Fitting an antibody to the helices of YqaH

The surface this antibody covers is a helical face of YqaH, a small protein from Bacillota. It runs from a stretch rich in lysine and arginine, past several glutamates, to a patch of serines and hydrophobic side chains. The binder is an Fv, the paired variable domains of a heavy and a light chain.

Target sequence: MNTNHFLKADVPIAKRKIESAEELSIMLSEALRDGDYEEAISLAGSIKVLTEDISRLANKGRLYETALKMQQQGINLTVVSRCIG

Starting design: VH: EVQLQESGPSLVKPSQTLSLTCSVTGDSDTREIWSWIRKFPGNKLEYMGYIDYDDDTTYHPSLKSRISITRDTSKNQYYLQLNSVTTEDTATYYCASYSGDVWGAGTTVTVSS VL: DIVLTQSPATLSVTPGDSVSLSCRASQSVEQFLHWYQQKSHESPRLLIKYATTLMSGIPSRFSGSGSGTDFTLSINSVETEDFGMYFCQQLLSDVITFGGGTKLEIK

Predicted structure:
């Protein structure tokens, strides 16, 4: 599992959310196979919530990496730092 | 079948460190996330924290200054350390999978002088 | 922290009664709520994942419903083996929390 794009503090939280999304994906596949389409819709919604959370955590880490590169180049980071927080 | 068993002291004095071991037996996935949970007198549950397969941990914020969760993969063991205990740490301690599918039997720890 | 409030604190029933146990979250947990049973001198047992999904081996008289902030565990025709504590748990926020529990006891 690639976790290099998360902040170190977010890594364990991101991993548990990824694991839960993988579990829900298996459950979604089983619901579809069984013809339980209302359950499948509900499971897809839960996967979407987790995927959005994971994406936000990844974007937070990528923004921090970009800000660090800008600081090394002498660029003012005040605005960028607030976006990471 | 995965089985969890907690072990450690049943009595700890205030200000000491509580150390517990969770032993995992049976056919377990090496990518499991393992948790420590405690139940206080009065039936209140608290999720203390977890450790993943890369030794990355998350802790309840109220415990963060005095908790440590570690593991030894060669022994299939996971450890809880809770420093500077008080009588308010008296509880039954469980190890469990993050998913909640598997729980140990629990071990009761009394903090008393 | 997301607070889960379970009600009633104690529910006294006769075997054969049907009951509903409430779990209310202080803010939305979407569907990321699990239900556990804990009988005397036993460890917790997972009954329901993600608000509605009944775990393998759990009797069909148990069911879960709700989303967001308002959740219900229903037991249709309580059996003597069902007496004990019931807990809800949310797993959406960074800090995982449990409800205070409902004790199901014989009348």
């Amino acid at each position: 599992m690639n976790t290099n794009h998360f902040l170190k503090a977010d890594v364990p939280i991101a991993k548990r959310k990824i694991e839960s999304a993988e579990e829900l994906s298996i459950m979604l596949s089983e619901a579809l196979r069984d013809g339980d389409y209302e359950e499948a819709i509900s499971l897809a919604g839960s996967i979407k919530v987790l995927t959005e959370d994971i994406s936000r955590l990844a974007n937070k880490g990528r923004l921090y990496e970009t800000a660090l590169k800008m600081q090394q180049q002498g660029i003012n980071l005040t605005v960028v730092s607030r976006c990471i927080g | 079948e995965v089985q969890l068993q907690e072990s450690g002291p049943s009595l700890v004095k205030p200000s000491q460190t509580l150390s517990l071991t969770c032993s995992v037996t049976g056919d377990s996935d090496t990518r499991e996330i393992w948790s420590w949970i405690r139940k206080f007198p009065g039936n209140k549950l608290e999720y203390m924290g977890y450790i993943d397969y890369d030794d990355d941990t998350t802790y309840h914020p109220s415990l963060k200054s005095r908790i440590s969760i570690t593991r030894d993969t060669s022994k299939n063991q996971y450890y809880l350390q809770l420093n500077s205990v008080t009588t308010e740490d008296t509880a039954t301690y469980y190890c469990a999978s993050y998913s909640g599918d598997v729980w140990g039997a629990g071990t009761t720890v009394t903090v008393s002088s | 922290d997301i607070v889960l409030t379970q009600s009633p604190a104690t529910l006294s029933v006769t075997p054969g009664d049907s009951v509903s146990l409430s779990c209310r979250a202080s803010q939305s947990v979407e569907q990321f709520l699990h239900w556990y049973q804990q009988k005397s001198h036993e460890s917790p047992r997972l009954l329901i994942k993600y608000a509605t999904t009944l775990m393998s081996g759990i009797p069909s008289r148990f069911s879960g419903s709700g989303s967001g902030t308002d959740f219900t565990l229903s037991i249709n025709s309580v059996e003597t083996e069902d007496f004990g504590m019931y807990f809800c748990q949310q797993l959406l926020s960074d800090v995982i929390t449990f409800g205070g529990g409902t004790k199901l006891e014989i009348k």

Nothing here is measured: every structure and every effect on binding is a computed prediction. Numbering is sequential along each chain, and antibody residues are marked heavy or light. Each mutant is built on the best design so far, called the template, and compared with it.

What happens with heavy Y50V/D54Y? Prediction: a large loss. In the template's CDR-H2 loop, heavy Y50 packs against and hydrogen-bonds to target P12 and R16, while heavy D54 forms a salt bridge with target K15. Valine lacks the tyrosine's reach and hydroxyl, and tyrosine lacks the aspartate's charge. The mutant has no reliable modelled placement, and either mutation could be responsible.

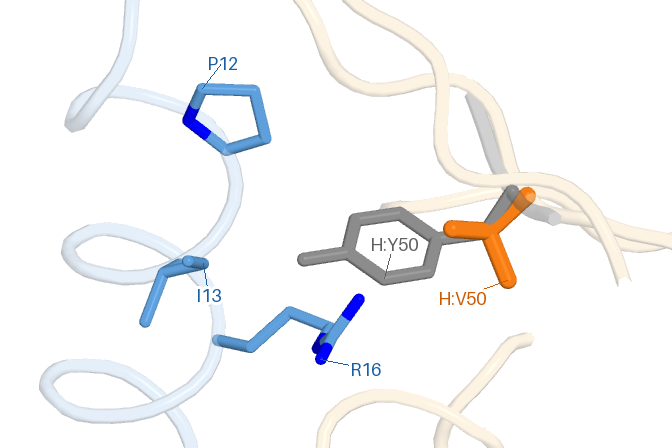
Heavy Y50V near target P12, I13 and R16, with the old side chain gray, the new one orange and target residues blue. Here and below, any dashes link polar atoms that lie close in one sampled model; some don't hold up in repeat predictions, and the text doesn't count them.

How does light L92F fare? Prediction: computed binding goes down. This CDR-L3 leucine hydrogen-bonds to target K17 through its backbone. With phenylalanine the bond is gone and the residue only grazes target I13, R16, K17 and D53. A rigid ring may sit poorly in these mostly charged surroundings.

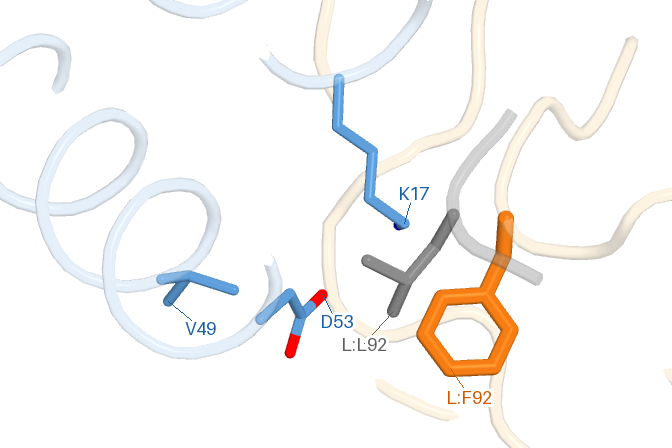
Light L92F with target K17, V49 and D53.

What about light Y50F/L92Y? Prediction: computed binding goes down sharply. Light Y50, in CDR-L2, rests on target L24 and M27 and hydrogen-bonds to target E23, which phenylalanine cannot do. Light 92 again receives a ring, making it a suspect, but no dependable complex emerges to separate the two effects.

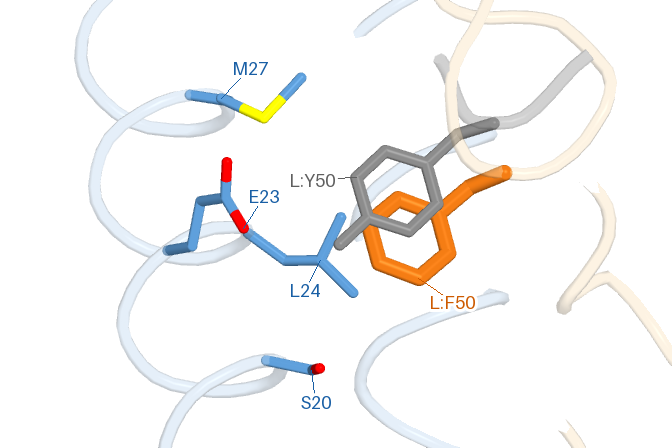
Light Y50F with target S20, E23, L24 and M27.

What does light E30N do? Prediction: it is expected to help, and it becomes the template. Both side chains at this CDR-L1 position pack against target V49. Elsewhere, heavy R31 gains a salt bridge with target E22 and heavy I33 leaves target E19. Shedding a charge beside a hydrophobic residue may be useful, though the local contacts do not explain the gain.

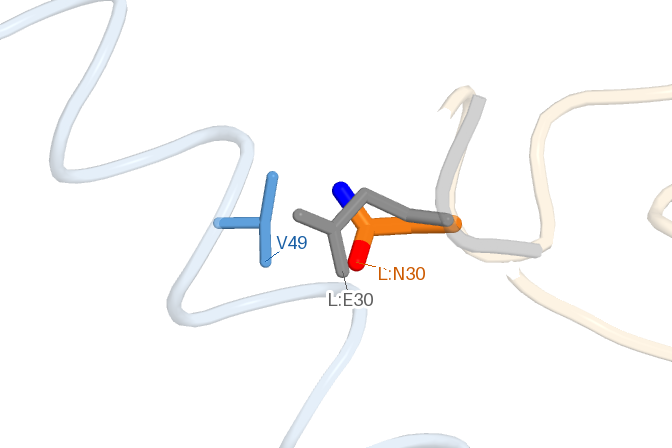
Light E30N beside target V49.

Next door, how does light Q31H compare? Prediction: it is inferior by the score. Glutamine hydrogen-bonds to target S42 and S46. Histidine bonds to target E39 and S46 and packs against S42, L43 and S46. However, heavy Y50 loses its hold on target P12 and the heavy R31 salt bridge disappears, perhaps outweighing the new contacts in both chains.

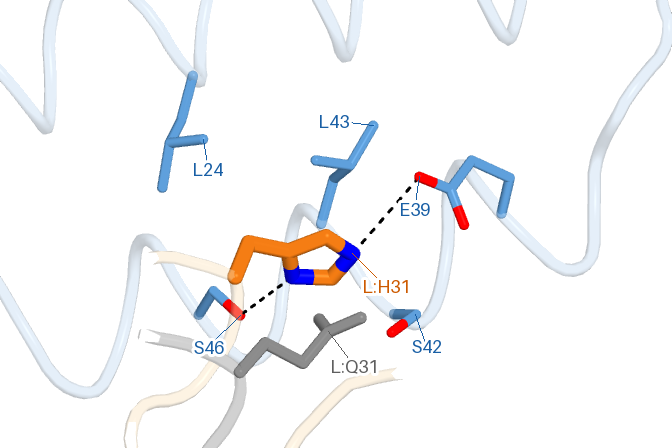
Light Q31H with target L24, E39, S42, L43 and S46.

And light Q31R? Prediction: a gain, which is carried forward. Arginine keeps the hydrogen bond to target S42, packs against S46 and adds a salt bridge with target E39. Heavy Y98 also gains a hydrogen bond to target R16. A long, positive side chain seems well suited to passing the serines and meeting the glutamate.

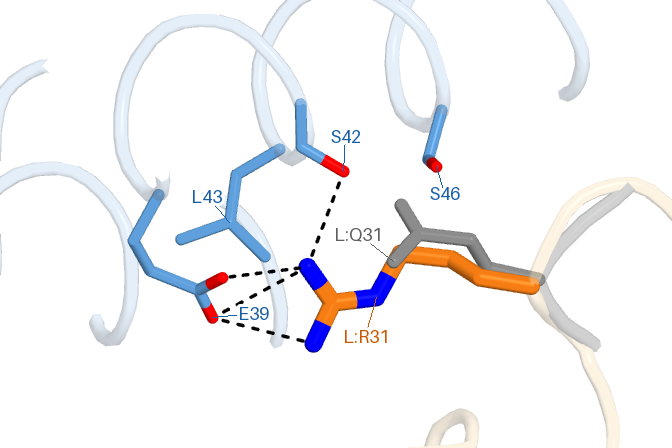
Light Q31R with target E39, S42, L43 and S46.

What follows from heavy D56N/light S93P? Prediction: binding is greatly reduced. Asparagine packs against target V11 and P12 but gives up the aspartate's salt bridge with K15. Proline preserves the backbone hydrogen bond to target R16, though heavy I33 and Y98 each lose a contact with that arginine. The missing charge and a stiffer CDR-L3 are both plausible causes.

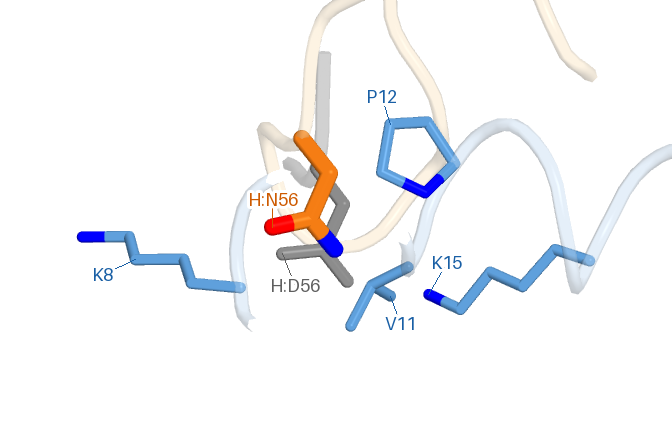
Heavy D56N with target K8, V11, P12 and K15.

Does heavy Y53H change anything? Prediction: binding is essentially unchanged, so the template stays. The tyrosine only brushes target M1, K15 and E19, and histidine makes no lasting contact. This CDR-H2 side chain appears to contribute little.

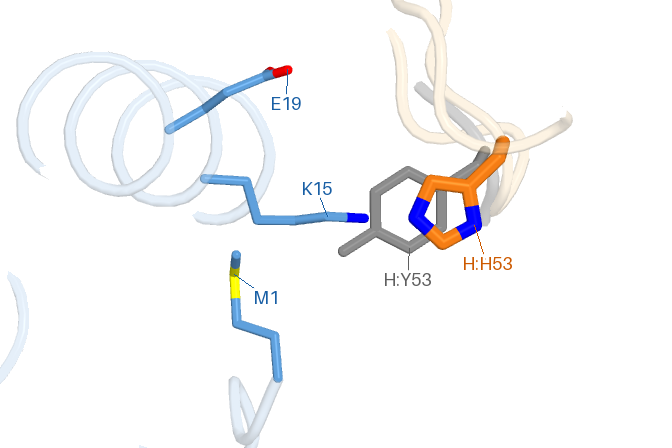
Heavy Y53H with target M1, K15 and E19.

What is the effect of light R31E? Prediction: it is expected to hurt. Glutamate hydrogen-bonds to target S46 but loses the salt bridge with E39 and the bond to S42. Reversing the charge replaces attraction to target E39 with likely repulsion, supporting the idea that this spot prefers a positive partner.

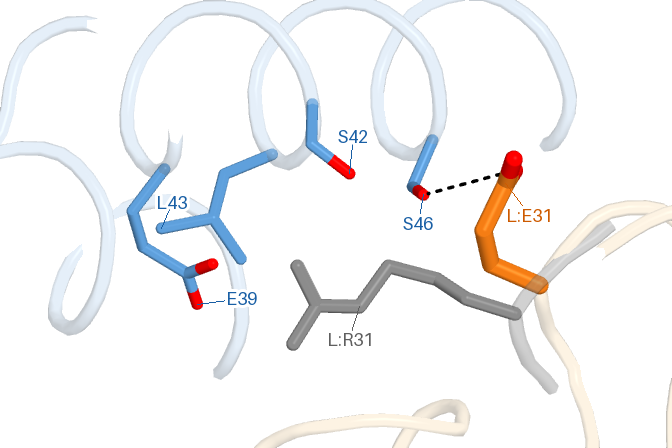
Light R31E with target E39, S42, L43 and S46.

How does heavy I33N/Y50L do? Prediction: about level with the template, which is retained. In CDR-H1, asparagine trades isoleucine's packing on target R16 for a hydrogen bond to target E19. Leucine loses the tyrosine's bonds to target P12 and R16 and hardly reaches the arginine. The new bond may compensate, or heavy Y50 may matter less than its contacts suggest.

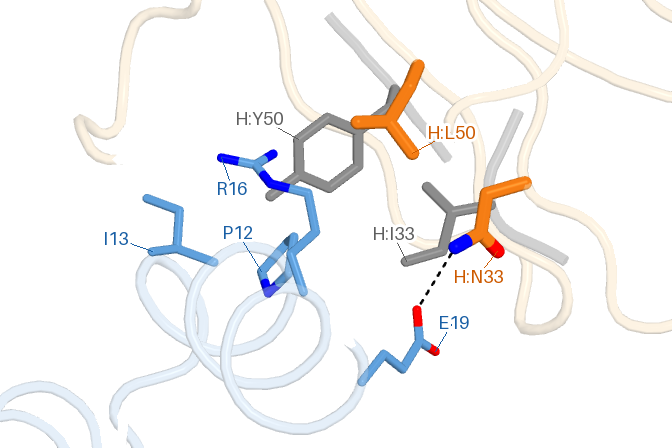
Heavy Y50L and I33N with target P12, I13, R16 and E19.

Where does light R31Y/D94K lead? Prediction: it is far inferior by the score, with no trustworthy docked structure. Tyrosine cannot form the salt bridge to target E39. Light D94 packs against target I13 and bonds to R16 through its backbone, so lysine brings positive charge near an arginine. Either change could contribute.

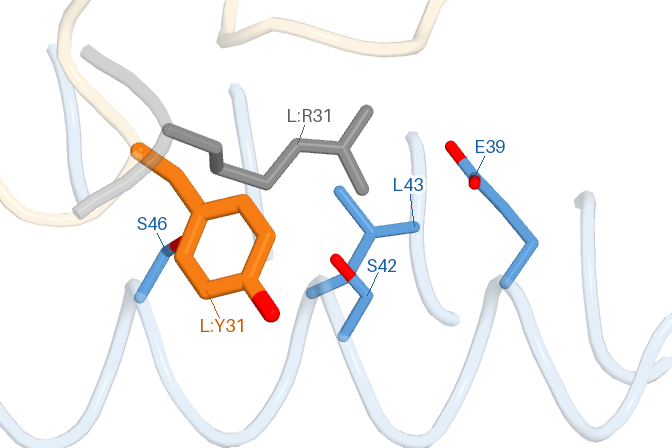
Light R31Y with target E39, S42, L43 and S46.

What about light S93L? Prediction: no clear change, and it is not kept. The hydrogen bond to target R16 comes from the backbone, so leucine makes it just as serine does. Heavy Y98 loses its bond to the same arginine at no evident cost.

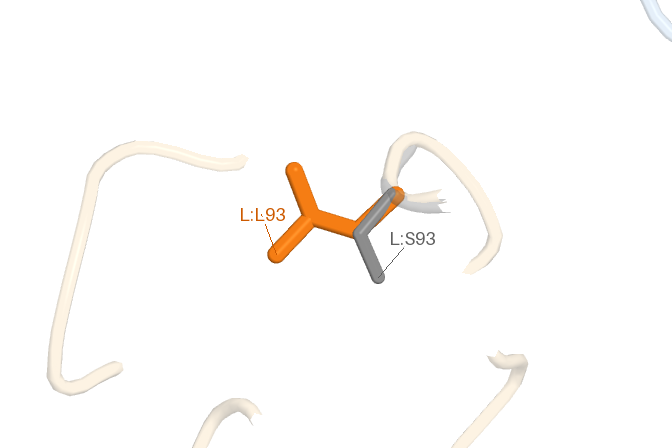
Light S93L, with no target residue close enough to be drawn.

How does heavy Y53R/light D94R compare? Prediction: computed binding goes down. Heavy R53 finds no stable partner. Light R94 still packs against target I13 and gains a salt bridge with D10, but its backbone bond to target R16 is lost, as are the bonds from heavy Y50 and Y98 to that residue. Added positive charge may unsettle this basic region, although neither mutation is tested alone.

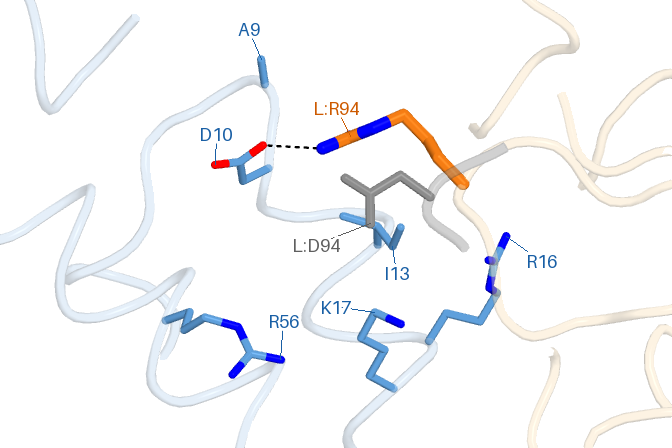
Light D94R with target A9, D10, I13, R16, K17 and R56.

What comes of light N30E/F32V? Prediction: binding is improved, and this is the new template. Light 30 returns to glutamate, keeping its contacts with target S46 and adding packing on V49. Valine gives up the phenylalanine's packing on target L24, S46 and L50. Meanwhile light R31 gains packing on target L24 and L43 and a backbone bond to S46, while heavy Y50 lets go of target P12. The smaller neighbor may let the arginine settle closer, but the gain belongs to the pair.

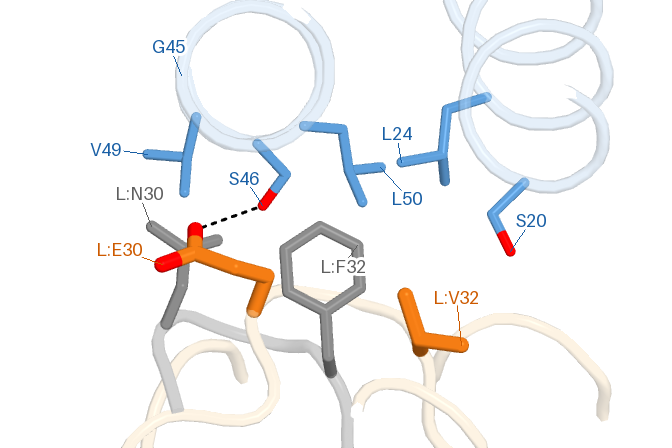
Light N30E and F32V with target S20, L24, G45, S46, V49 and L50.

What does light D94Q do? Prediction: computed binding holds steady, and the template stands. Glutamine keeps the backbone bond to target R16, and light L92 regains its bond to target K17. A negative charge at light 94 seems dispensable.

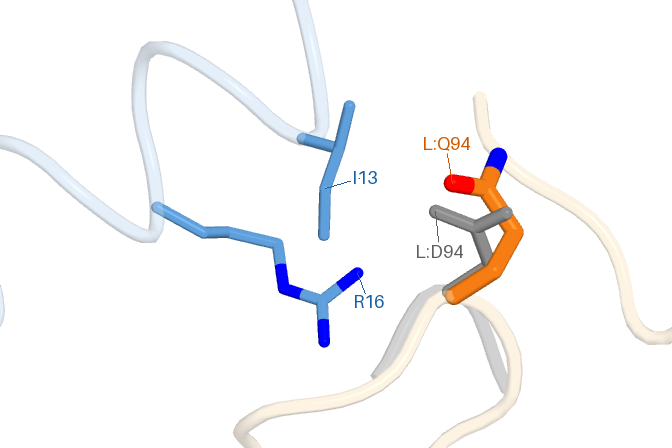
Light D94Q with target I13 and R16.

And light Y50F/S93L? Prediction: roughly even by the score, so neither is adopted. In this template light Y50 packs against target S20, E23, L24 and M27 without a hydrogen bond, and phenylalanine does the same. Leucine again preserves the backbone bond to target R16. The ring appears to suffice at light 50, at least in this setting.

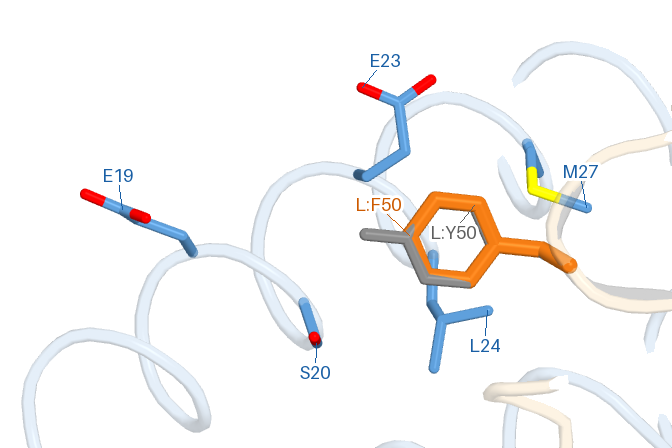
Light Y50F with target E19, S20, E23, L24 and M27.

Does light T53F make a difference? Prediction: binding is about the same, and the template remains. This CDR-L2 threonine scarcely meets target M27, whereas phenylalanine packs against it. The added hydrophobic contact brings no evident benefit.

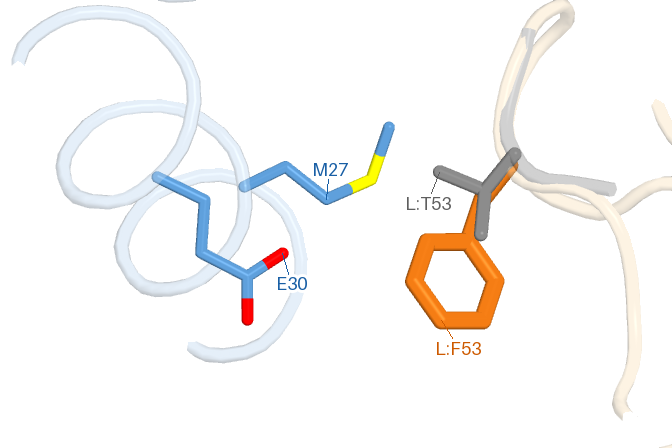
Light T53F with target M27 and E30.

The best design is the light N30E/F32V mutant. Since light 30 has reverted, it differs from the start only by light Q31R/F32V. Its predicted binding is much improved, and its interface is modelled with confidence.

Final design: VH: EVQLQESGPSLVKPSQTLSLTCSVTGDSDTREIWSWIRKFPGNKLEYMGYIDYDDDTTYHPSLKSRISITRDTSKNQYYLQLNSVTTEDTATYYCASYSGDVWGAGTTVTVSS VL: DIVLTQSPATLSVTPGDSVSLSCRASQSVERVLHWYQQKSHESPRLLIKYATTLMSGIPSRFSGSGSGTDFTLSINSVETEDFGMYFCQQLLSDVITFGGGTKLEIK

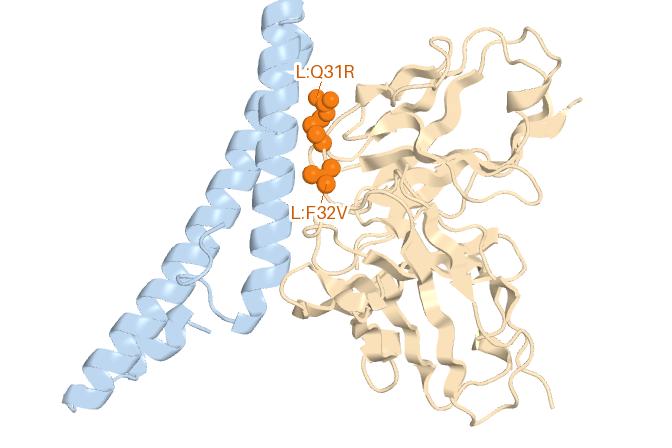
The whole final complex, with the target pale blue, the binder pale orange and side chains that differ from the start as orange spheres.

Against this target, the predictions favor arginine at light 31, reaching target E39 and S42, with valine beside it at light 32 in combination with light E30. They favor keeping heavy D52, D54 and D56 around target K15, though the evidence comes from contacts and double mutants. Target R16 is held by heavy Y50 and Y98, light I96 and the backbone of light 91, 93 and 94. A ring at light 50 covers target L24 and M27, and light K49 pairs with target E23.

There is room for histidine at heavy 53, phenylalanine at light 53, leucine at light 93 and glutamine at light 94. The predictions argue against histidine or glutamate at light 31 and aromatic rings at light 92. Positive charge at light 94 and the loss of an aspartate near target K15 also deserve caution, although both are seen only alongside other mutations.